Side-chain changes in a minibinder against an HhH-GPD domain-containing protein

The target is an HhH-GPD domain-containing protein from rosids.

Target sequence: MPCEESWQPASMSNNVQSQALSRIPFRPRKIRRVSSPSKSATPSASAPLTHQVHPAIARPLSSDGEVEFALRHIRDSDPSLAGVIDSLAPPSFDSSSPPFISLTKSILYQQLATKAADAIYGRFLTLCGGDDDGEPVVSPETVLRLSAQQLRQVGVSGRKASYLHDLASKYRDGVLSDSSILEMEDETLLRVLTTVKGIGVWSVHMFMMFSLHRPDVLPVGDLGVRKGIQLLYKLKELPKPVEMEELCEKWKPYRSVGSWYMWRLMEWKSNKTLTPAK

Starting binder sequence: MKKIIKKMRRKIRKFRKKYGVDPIDPDEFEENLEGMTEEEKEETIFYYILILRYYDPDDDDEDEELEKIFNKYATPENFFKELSKAIPYFIQ

Co-folded model of the target and the binder:
């Protein structure tokens, strides 16, 4: 099983993100602090600070050393998951795009195969046009200039077109901005972003995990996470959301990392049980 | 393709009834295919079949035309790559 590339960053990022968030080959500017010496600045794994306060914004998993701190916390808190952590490569949460672009991609990629969605997104970028350097410009203003008919002609459904226009309108009207989204607490993100047509709780969870790198997301509606939890704890039945929250309480405040490993368990199980062709 | 789309809608409804919600709205499924090339439609149908089989491997509802599409795109490289990327997407 151990192949560096097939287990680590590429497989993890692609398996657990929405098609929009993991399948677009762009590299957004990422706010990252370079730890100049080593990981010796990593806080104590048992630091009670993560239990005492609900701060406005927790440190993102893309921060230097944060994944290692999270893994130590989960390893100490969940003996069942400790063995999985010791056996599988750690997650990487270091890619991101500006929120508007990420949410636009999330809408466009809904319910599509990667290859088809990539082709449609490429045609969408051509419609958006480029800046002075020829780079595609995906902005609220650009999206609002595109008609539903133009979007349909490149393979964007009428329903998705209305979703894109709703998102872009909320940016135009000042309801949303990239800066305000980056500063919202997790509960506020869920409440505000789900008011956008076509963006549901699952989409916000994926956006929080893979674009904002929020550390404590538990996607209770994700069947892969649900089946991973069933597998990890050897449950007779698929767990309901309340059961997931109870079982995964001990992962707090790093439930995003625990959820990532649930997808890895499902991926590993699937590689053993599915055959590609007859 | 019209027959294939109708067969896929039936499978999606069966899956949705069994698991409650969150994979694919059957009406959105057909709308999503509008504007696609024939190859894009077939790739998307393969993707849906893969996901349905992944989450419900005991379902014996085989169909010769759907199997032809599945086998066309189910090379070893494509199968595991798409499965690895697709699993969290369909269950919202």
């Amino acid at each position: 099983m151990p192949c560096e590339e097939s287990w680590q960053p590429a497989s993890m990022s692609n398996n657990v993100q929405s098609q929009a968030l993991s399948r677009i080959p762009f590299r957004p500017r990422k706010i990252r602090r370079v730890s100049s010496p080593s990981k010796s600045a990593t806080p104590s794994a048992s630091a009670p600070l993560t239990h005492q306060v609900h701060p406005a914004i927790a440190r993102p998993l893309s921060s230097d050393g944060e994944v290692e701190f999270a893994l130590r916390h989960i390893r100490d808190s969940d003996p069942s998951l400790a063995g999985v952590i010791d056996s599988l490569a750690p997650p990487s949460f270091d890619s991101s795009s500006p929120p508007f672009i990420s949410l636009t991609k999330s809408i466009l990629y809904q319910q599509l195969a990667t290859k088809a969605a990539d082709a449609i997104y490429g045609r969408f970028l051509t419609l958006c046009g480029g800046d002075d350097d020829g780079e595609p410009v995906v902005s609220p203003e650009t999206v609002l200039r595109l008609s539903a008919q133009q979007l349909r002609q490149v393979g964007v459904s009428g329903r998705k077109a209305s979703y894109l226009h709703d998102l872009a309108s909320k940016y135009r009207d000042g309801v949303l901005s990239d800066s305000s989204i980056l500063e919202m607490e997790d509960e506020t993100l869920l409440r505000v972003l789900t008011t956008v047509k076509g963006i549901g709780v699952w989409s916000v969870h994926m956006f929080m995990m893979f674009s904002l790198h929020r550390p404590d997301v538990l996607p209770v509606g994700d069947l892969g996470v649900r089946k991973g939890i069933q597998l990890l704890y050897k449950l007779k039945e698929l767990p309901k959301p309340v059961e997931m929250e109870e079982l995964c309480e001990k992962w707090k405040p790093y439930r995003s990392v625990g959820s990532w490993y649930m997808w890895r368990l499902m991926e590993w199980k699937s590689n053993k049980t599915l055959t590609p062709a007859k | 393709m019209k027959k294939i789309i109708k067969k896929m809608r039936r499978k999606i409804r069966k899956f949705r009834k069994k698991y409650g919600v969150d994979p694919i709205d059957p009406d959105e499924f057909e709308e999503n295919l509008e504007g696609m090339t024939e190859e894009e439609k077939e790739e998307t149908i393969f993707y849906y079949i893969l996901i349905l089989r992944y989450y419900d491997p005991d379902d014996d509802d085989e169909d010769e035309e759907l199997e032809k599409i599945f086998n066309k795109y189910a090379t070893p490289e494509n199968f595991f790559k798409e499965l690895s990327k697709a699993i969290p997407y369909f269950i919202q």

All structures and binding outcomes described here are computed predictions, and none has been measured.

Step 1. Predict the effect of the binder change Y89L on complex formation with the target.

Prediction: Complex formation is expected to be about the same. The binder's Y89, in a loop near the chain's end, has no stable contact with the target. Leucine rests against target W202 in a shifted pose, but this hydrophobic contact brings no clear advantage. The starting sequence remains the working design, the one on which each change is made and against which it is judged.

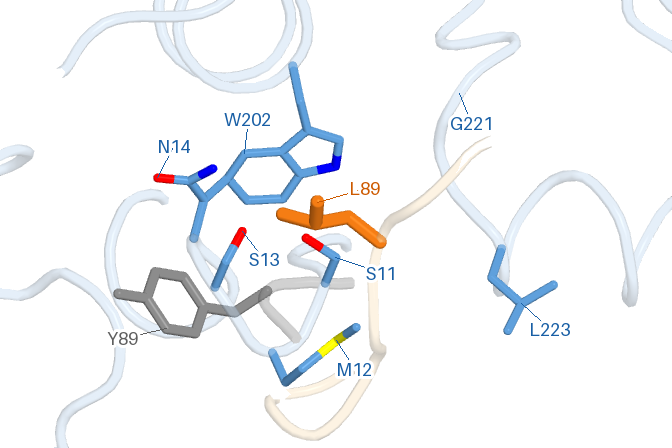
Y89L near target W202, with the old binder laid onto the new pose, the old side chain gray, the new one orange and target residues blue. Only one of the repeated predictions is pictured each time, with dashes for its possible hydrogen bonds; the description keeps to bonds found in a majority of the models.

Step 2. State whether E28Q together with T44M is favourable or unfavourable for binding.

Prediction: Strongly unfavourable, and no reliable pose emerges. In the working design, E28 on helix 2 forms a salt bridge with target R159 and a hydrogen bond with target Y163, while T44 on helix 3 just grazes target Q111, A113 and A116. Glutamine removes the charge and methionine may crowd the interface, so either could be responsible. Neither is kept.

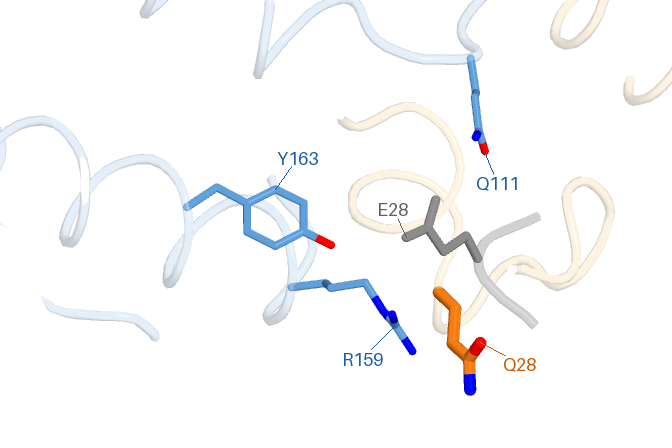
E28Q near target Q111, R159 and Y163, with the variant laid onto the earlier pose.

Step 3. Does A74S make the binder bind the target better?

Prediction: No, modelled binding stays about the same. The binder's loop residue A74 only brushes target P276, and the more polar serine finds no lasting partner. The pose shifts, trading some contacts elsewhere for others, and the change is set aside.

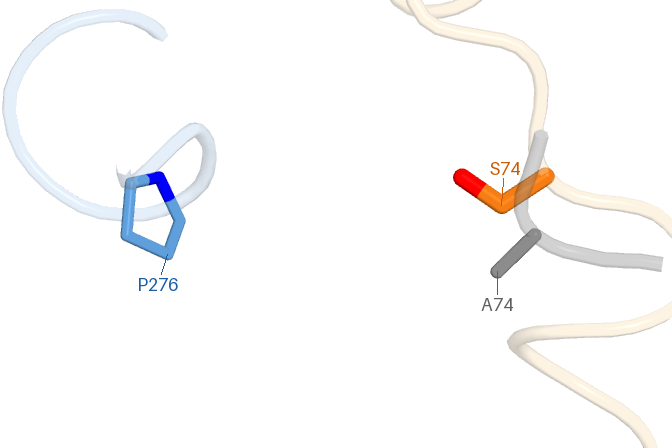
A74S beside target P276.

Step 4. Do E39A and Y89H together cost anything in binding?

Prediction: No cost; binding is expected to hold. Alanine removes the salt bridge from E39 on helix 3 to target K115, while histidine gives position 89 contacts with target S11 and F210. The bridge may be dispensable, or the new contacts may offset its loss. The working design stays as it is.

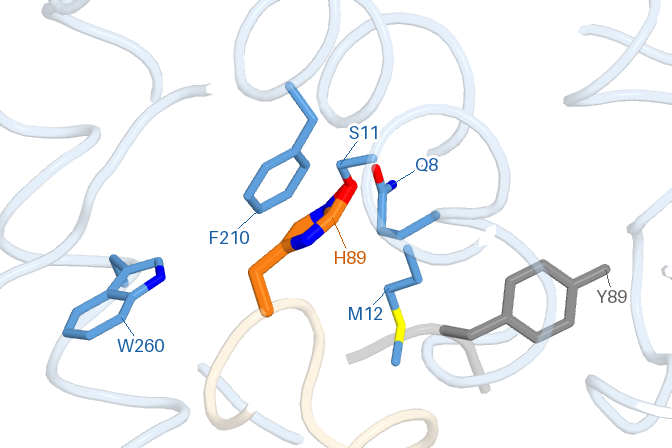
Y89H near target S11 and F210, with the old binder laid onto the new pose.

Step 5. Consider E40K with Y89H. Does the pair raise, lower or preserve binding?

Prediction: It lowers computed binding sharply, and the binder cannot be placed with confidence. E40 on helix 3 normally lies against target A116 and pairs with target R123, so lysine would put one positive charge beside another. Since Y89H is tolerated in step 4, the charge reversal is the likelier cause, though it is not tested alone. Both changes are dropped.

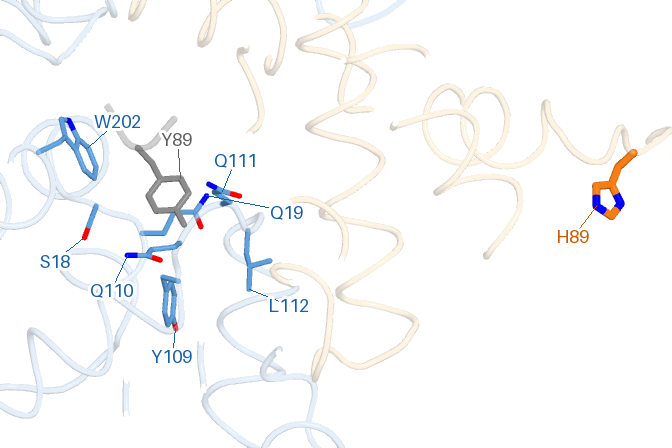
Y89H with target Y109, Q111, L112 and W202, the variant laid onto the earlier pose.

Step 6. Predict the effect of E40Q on complex formation.

Prediction: Complex formation is predicted to be disfavoured, and the pose is again uncertain. Glutamine has nearly the shape of glutamate but cannot form a salt bridge with target R123. This suggests that the negative charge itself matters, and fits the larger loss in the variant carrying lysine. E40 stays.

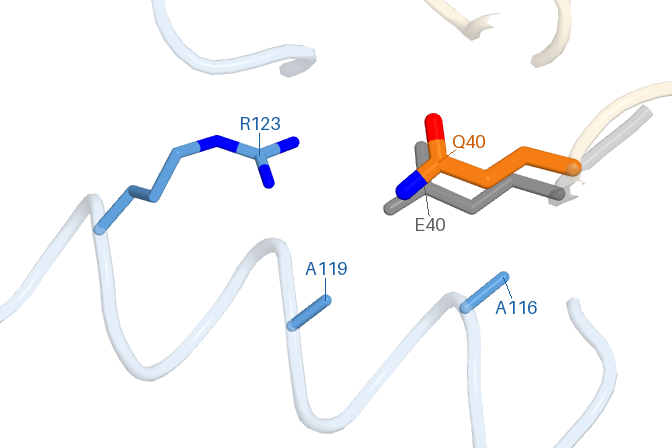
E40Q beside target A116, A119 and R123.

Step 7. State whether F80K is favourable or unfavourable for binding.

Prediction: Favourable. F80 on the binder's helix 5 leans on target N271, whereas lysine has no persistent contact. As the pose shifts, binder Y19 reaches target K227 and L238, and binder Y54 meets target E267. The links from binder N32 to target Q111 and from binder E39 to target K115 disappear. The lysine's own contacts do not explain the gain, which may be indirect. F80K joins the working design.

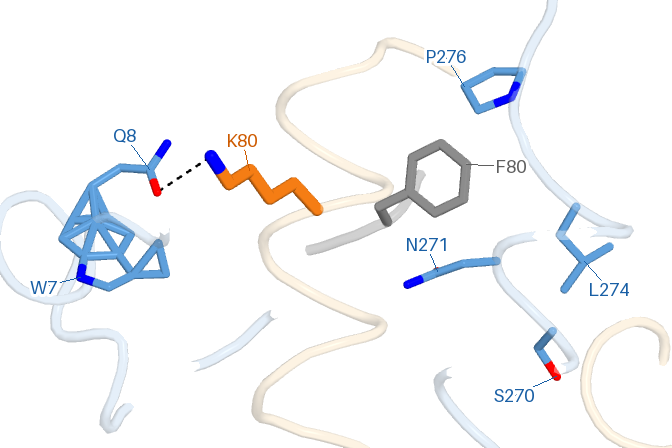
F80K near target S270, N271 and L274.

Step 8. Does E31D improve binding to the target?

Prediction: No, computed binding is much the same. E31 on helix 2 lies against target S157 and R159, with both a salt bridge to that arginine and a hydrogen bond to its backbone. The shorter aspartate gives up the serine contact and the backbone bond but keeps the charge pair, which may be the part that matters. The bridge from binder E39 to target K115 also returns. E31 is retained.

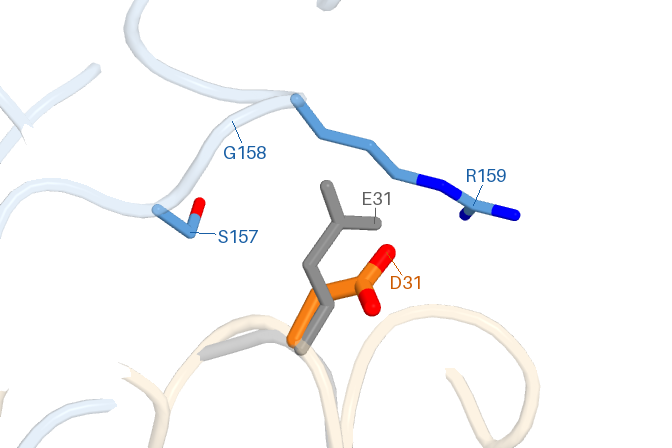
E31D beside target S157, G158 and R159.

Step 9. Does P88Q cost anything in binding?

Prediction: Yes, modelled binding weakens. The binder's loop residue P88 nestles against target F210 and W263. Glutamine holds neither contact, and the binder takes a different pose. Proline's compact, nonpolar ring probably suits these aromatic side chains, and its rigidity may also help shape the loop. P88 stays.

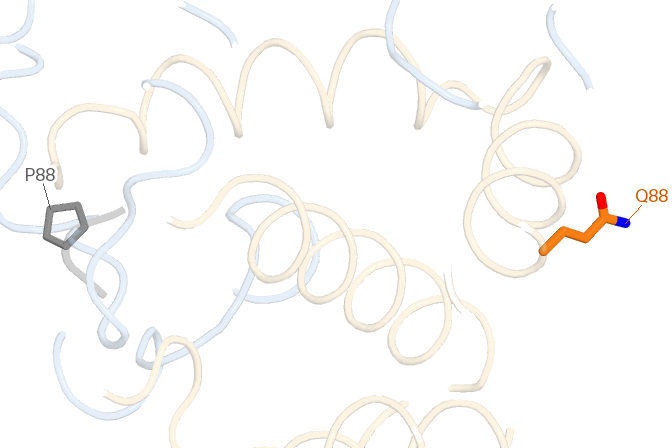
P88Q, with the old binder laid onto the new pose and no target residue close enough to draw.

Step 10. Consider E82R. Does it raise, lower or preserve binding?

Prediction: It lowers expected binding greatly. E82 on helix 5 hydrogen-bonds to both the side chain and the backbone of target T114, whereas arginine merely skims target A113 and K115. A carboxylate accepts hydrogen bonds that arginine cannot, and a positive charge is probably unwelcome beside that lysine. Binder P88 also loses touch with target W263. The change is discarded.

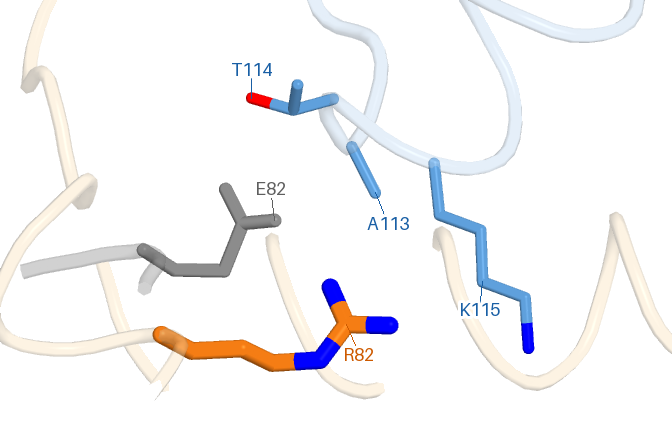
E82R beside target A113, T114 and K115.

Step 11. Predict the effect of G35V on complex formation.

Prediction: Complex formation is predicted to be strongly favoured. G35, at the end of helix 2, has no side chain and scarcely reaches target R152 and G155. Valine fits against both, as well as target V156 and S157, so its branched hydrophobic group probably fills space that glycine leaves empty. In the shifted pose, binder K81 gains a salt bridge to target D118 and binder E82 bonds to the backbone of target K115, while binder E31 loses some contacts. G35V is carried forward.

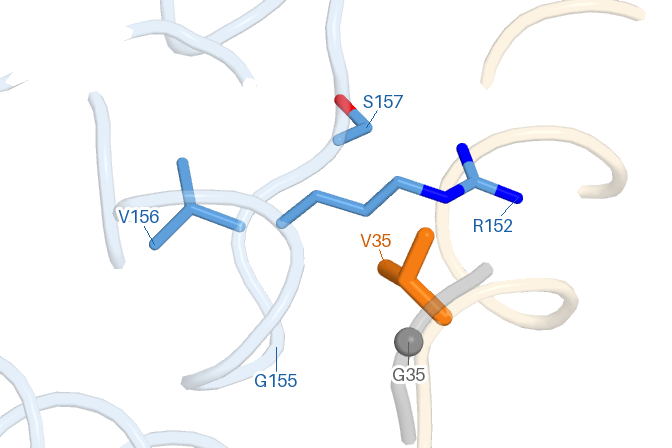
G35V with target R152, G155, V156 and S157.

Step 12. State whether F70Y is favourable or unfavourable for binding.

Prediction: Neither; it looks neutral. Position 70 on helix 4 makes no consistent target contact with either ring, so the added hydroxyl appears to have no partner there. Binder P88 picks up target W202 and M206 without evident benefit, and F70 is kept.

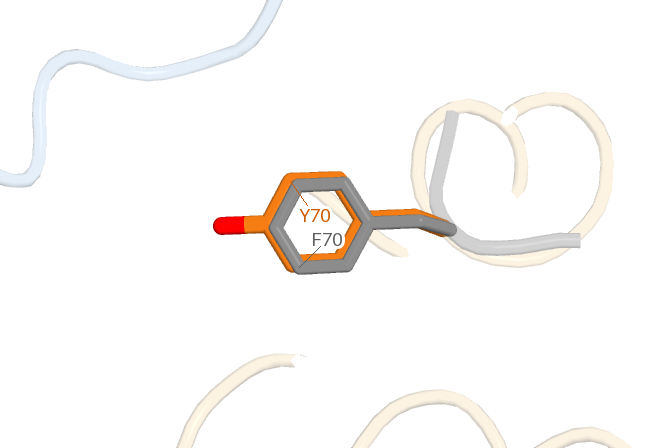
F70Y, with no target residue near enough to draw.

Step 13. Does Y89T make the binder bind better?

Prediction: No, modelled binding hardly moves. The binder's Y89 now lightly touches target W260, and the smaller threonine has no regular contact. Like the leucine result, this suggests that the position contributes little in these poses. The working design keeps tyrosine.

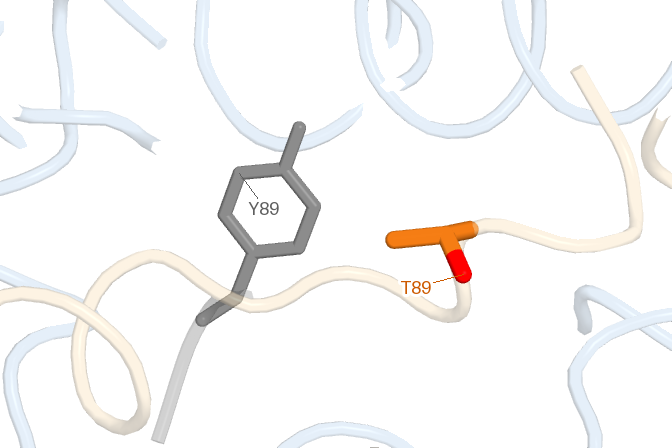
Y89T, with the old binder laid onto the new pose and no target residue within drawing range.

Step 14. Do F29S and T75Y together cost anything in binding?

Prediction: Yes, a large loss is expected. F29 on helix 2 only grazes target Q111, serine makes no steady contact, and loop position 75 engages the target in neither form. Direct contacts therefore explain little. Elsewhere, binder E28 loses its hydrogen bonds to target Q111 and Y163, and binder V35 slips off target V156. Removing the phenyl ring might unsettle helix 2, but the effects of the two changes cannot be separated. Neither is adopted.

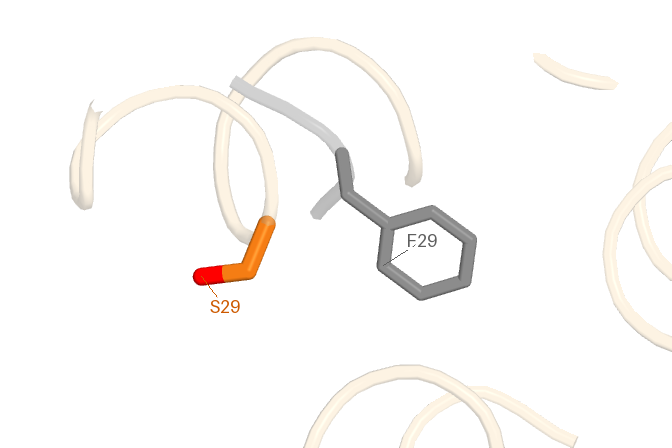
F29S, with the old binder laid onto the new pose and no target residue close enough to show.

Step 15. Consider P23N with Y48M. Does the pair raise, lower or preserve binding?

Prediction: It raises computed binding. The binder's loop residue P23 touches target W7, while asparagine sits against target W202 instead. Y48 on helix 3 contacts target Q111 and hydrogen-bonds to its backbone; methionine, lacking the hydroxyl, only brushes it. Binder I24 now meets that glutamine, and binder A74 forms a backbone-to-backbone hydrogen bond with target A277, although the bridge from binder K81 to target D118 is lost. The gain may come from this resettling and cannot be assigned to either change alone. Both enter the working design.

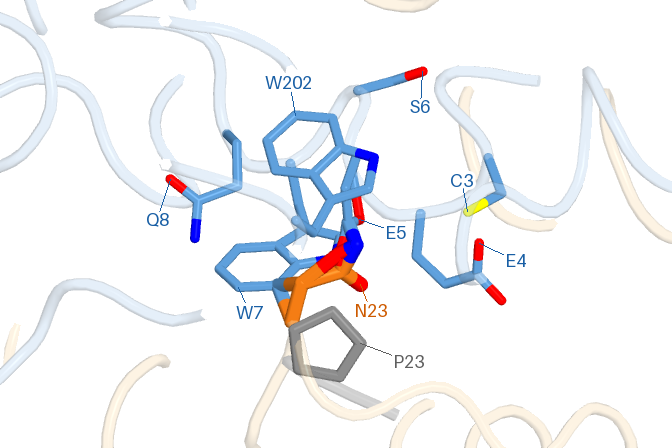
P23N near target W7, Q8 and W202.

Step 16. Predict the effect of Y54F on complex formation.

Prediction: Complex formation is expected to be essentially unaffected. Y54 on helix 3 lies against target M266, E267, S270 and L274 and hydrogen-bonds to the glutamate's backbone. Phenylalanine loses its hold on target E267 but keeps the other partners, suggesting that the ring matters more than the hydroxyl. Y54 remains.

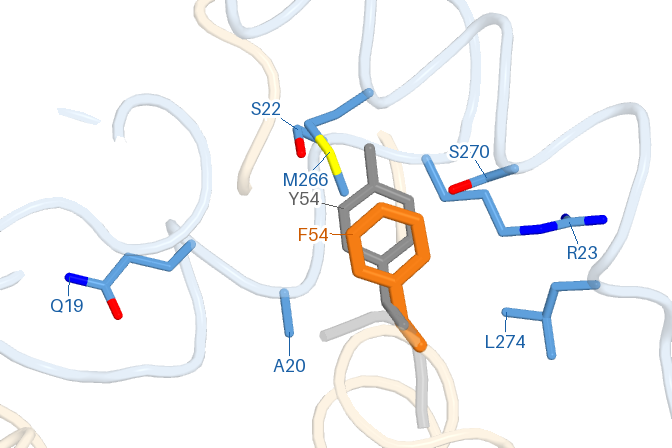
Y54F beside target M266, S270 and L274.

Step 17. State whether V21Y is favourable or unfavourable for binding.

Prediction: Neither; it appears neutral. The binder's loop residue V21 has no stable target contact, and the larger tyrosine reaches target L223. Meanwhile binder A74 parts from target A277 and binder F79 from target L274, so gains and losses may cancel. The change is not kept.

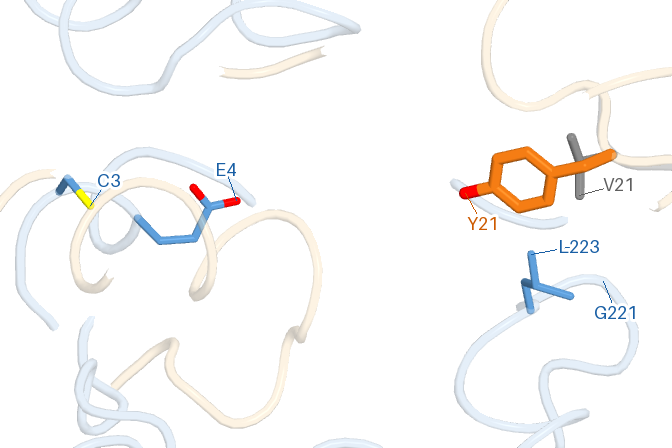
V21Y near target G221 and L223.

The best design in the series carries F80K, G35V, P23N and Y48M. It is predicted to bind far better than the starting sequence, and its interface is modelled with confidence.

Final binder sequence: MKKIIKKMRRKIRKFRKKYGVDNIDPDEFEENLEVMTEEEKEETIFYMILILRYYDPDDDDEDEELEKIFNKYATPENFKKELSKAIPYFIQ

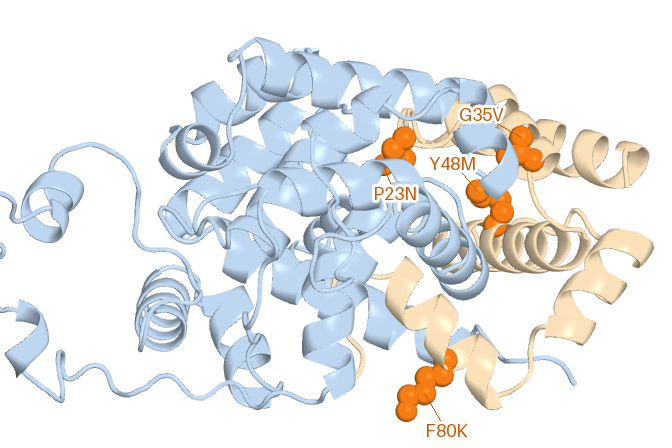
The whole final complex, with the target pale blue, the binder pale orange and the side chains that differ from the start as orange spheres.

Against this target, the predictions favour well-placed acidic side chains. The clearest cases are binder E40, facing target R123, and binder E82, hydrogen-bonded around target T114. Binder E28 and E31 both pair with target R159; aspartate serves about as well at 31, while the evidence for E28 comes from a paired change.

They also favour nonpolar groups that fit the surface: valine at binder position 35 against target R152 and G155 to S157, proline at 88 against target F210 and W263, and an aromatic ring at 54 beside target M266 and L274. Lysine at 80 is preferred to phenylalanine, and N23 with M48 is favoured as a pair. Binder positions 21, 70, 74 and 89 tolerate the single changes tried, although Y89 is varied only before it settles against target W260, W263, R264 and E267 in the final pose.

The predictions argue against removing the binder's negative charge at 40, reversing it at 82 or replacing P88 with glutamine, and against the combinations E28Q with T44M and F29S with T75Y.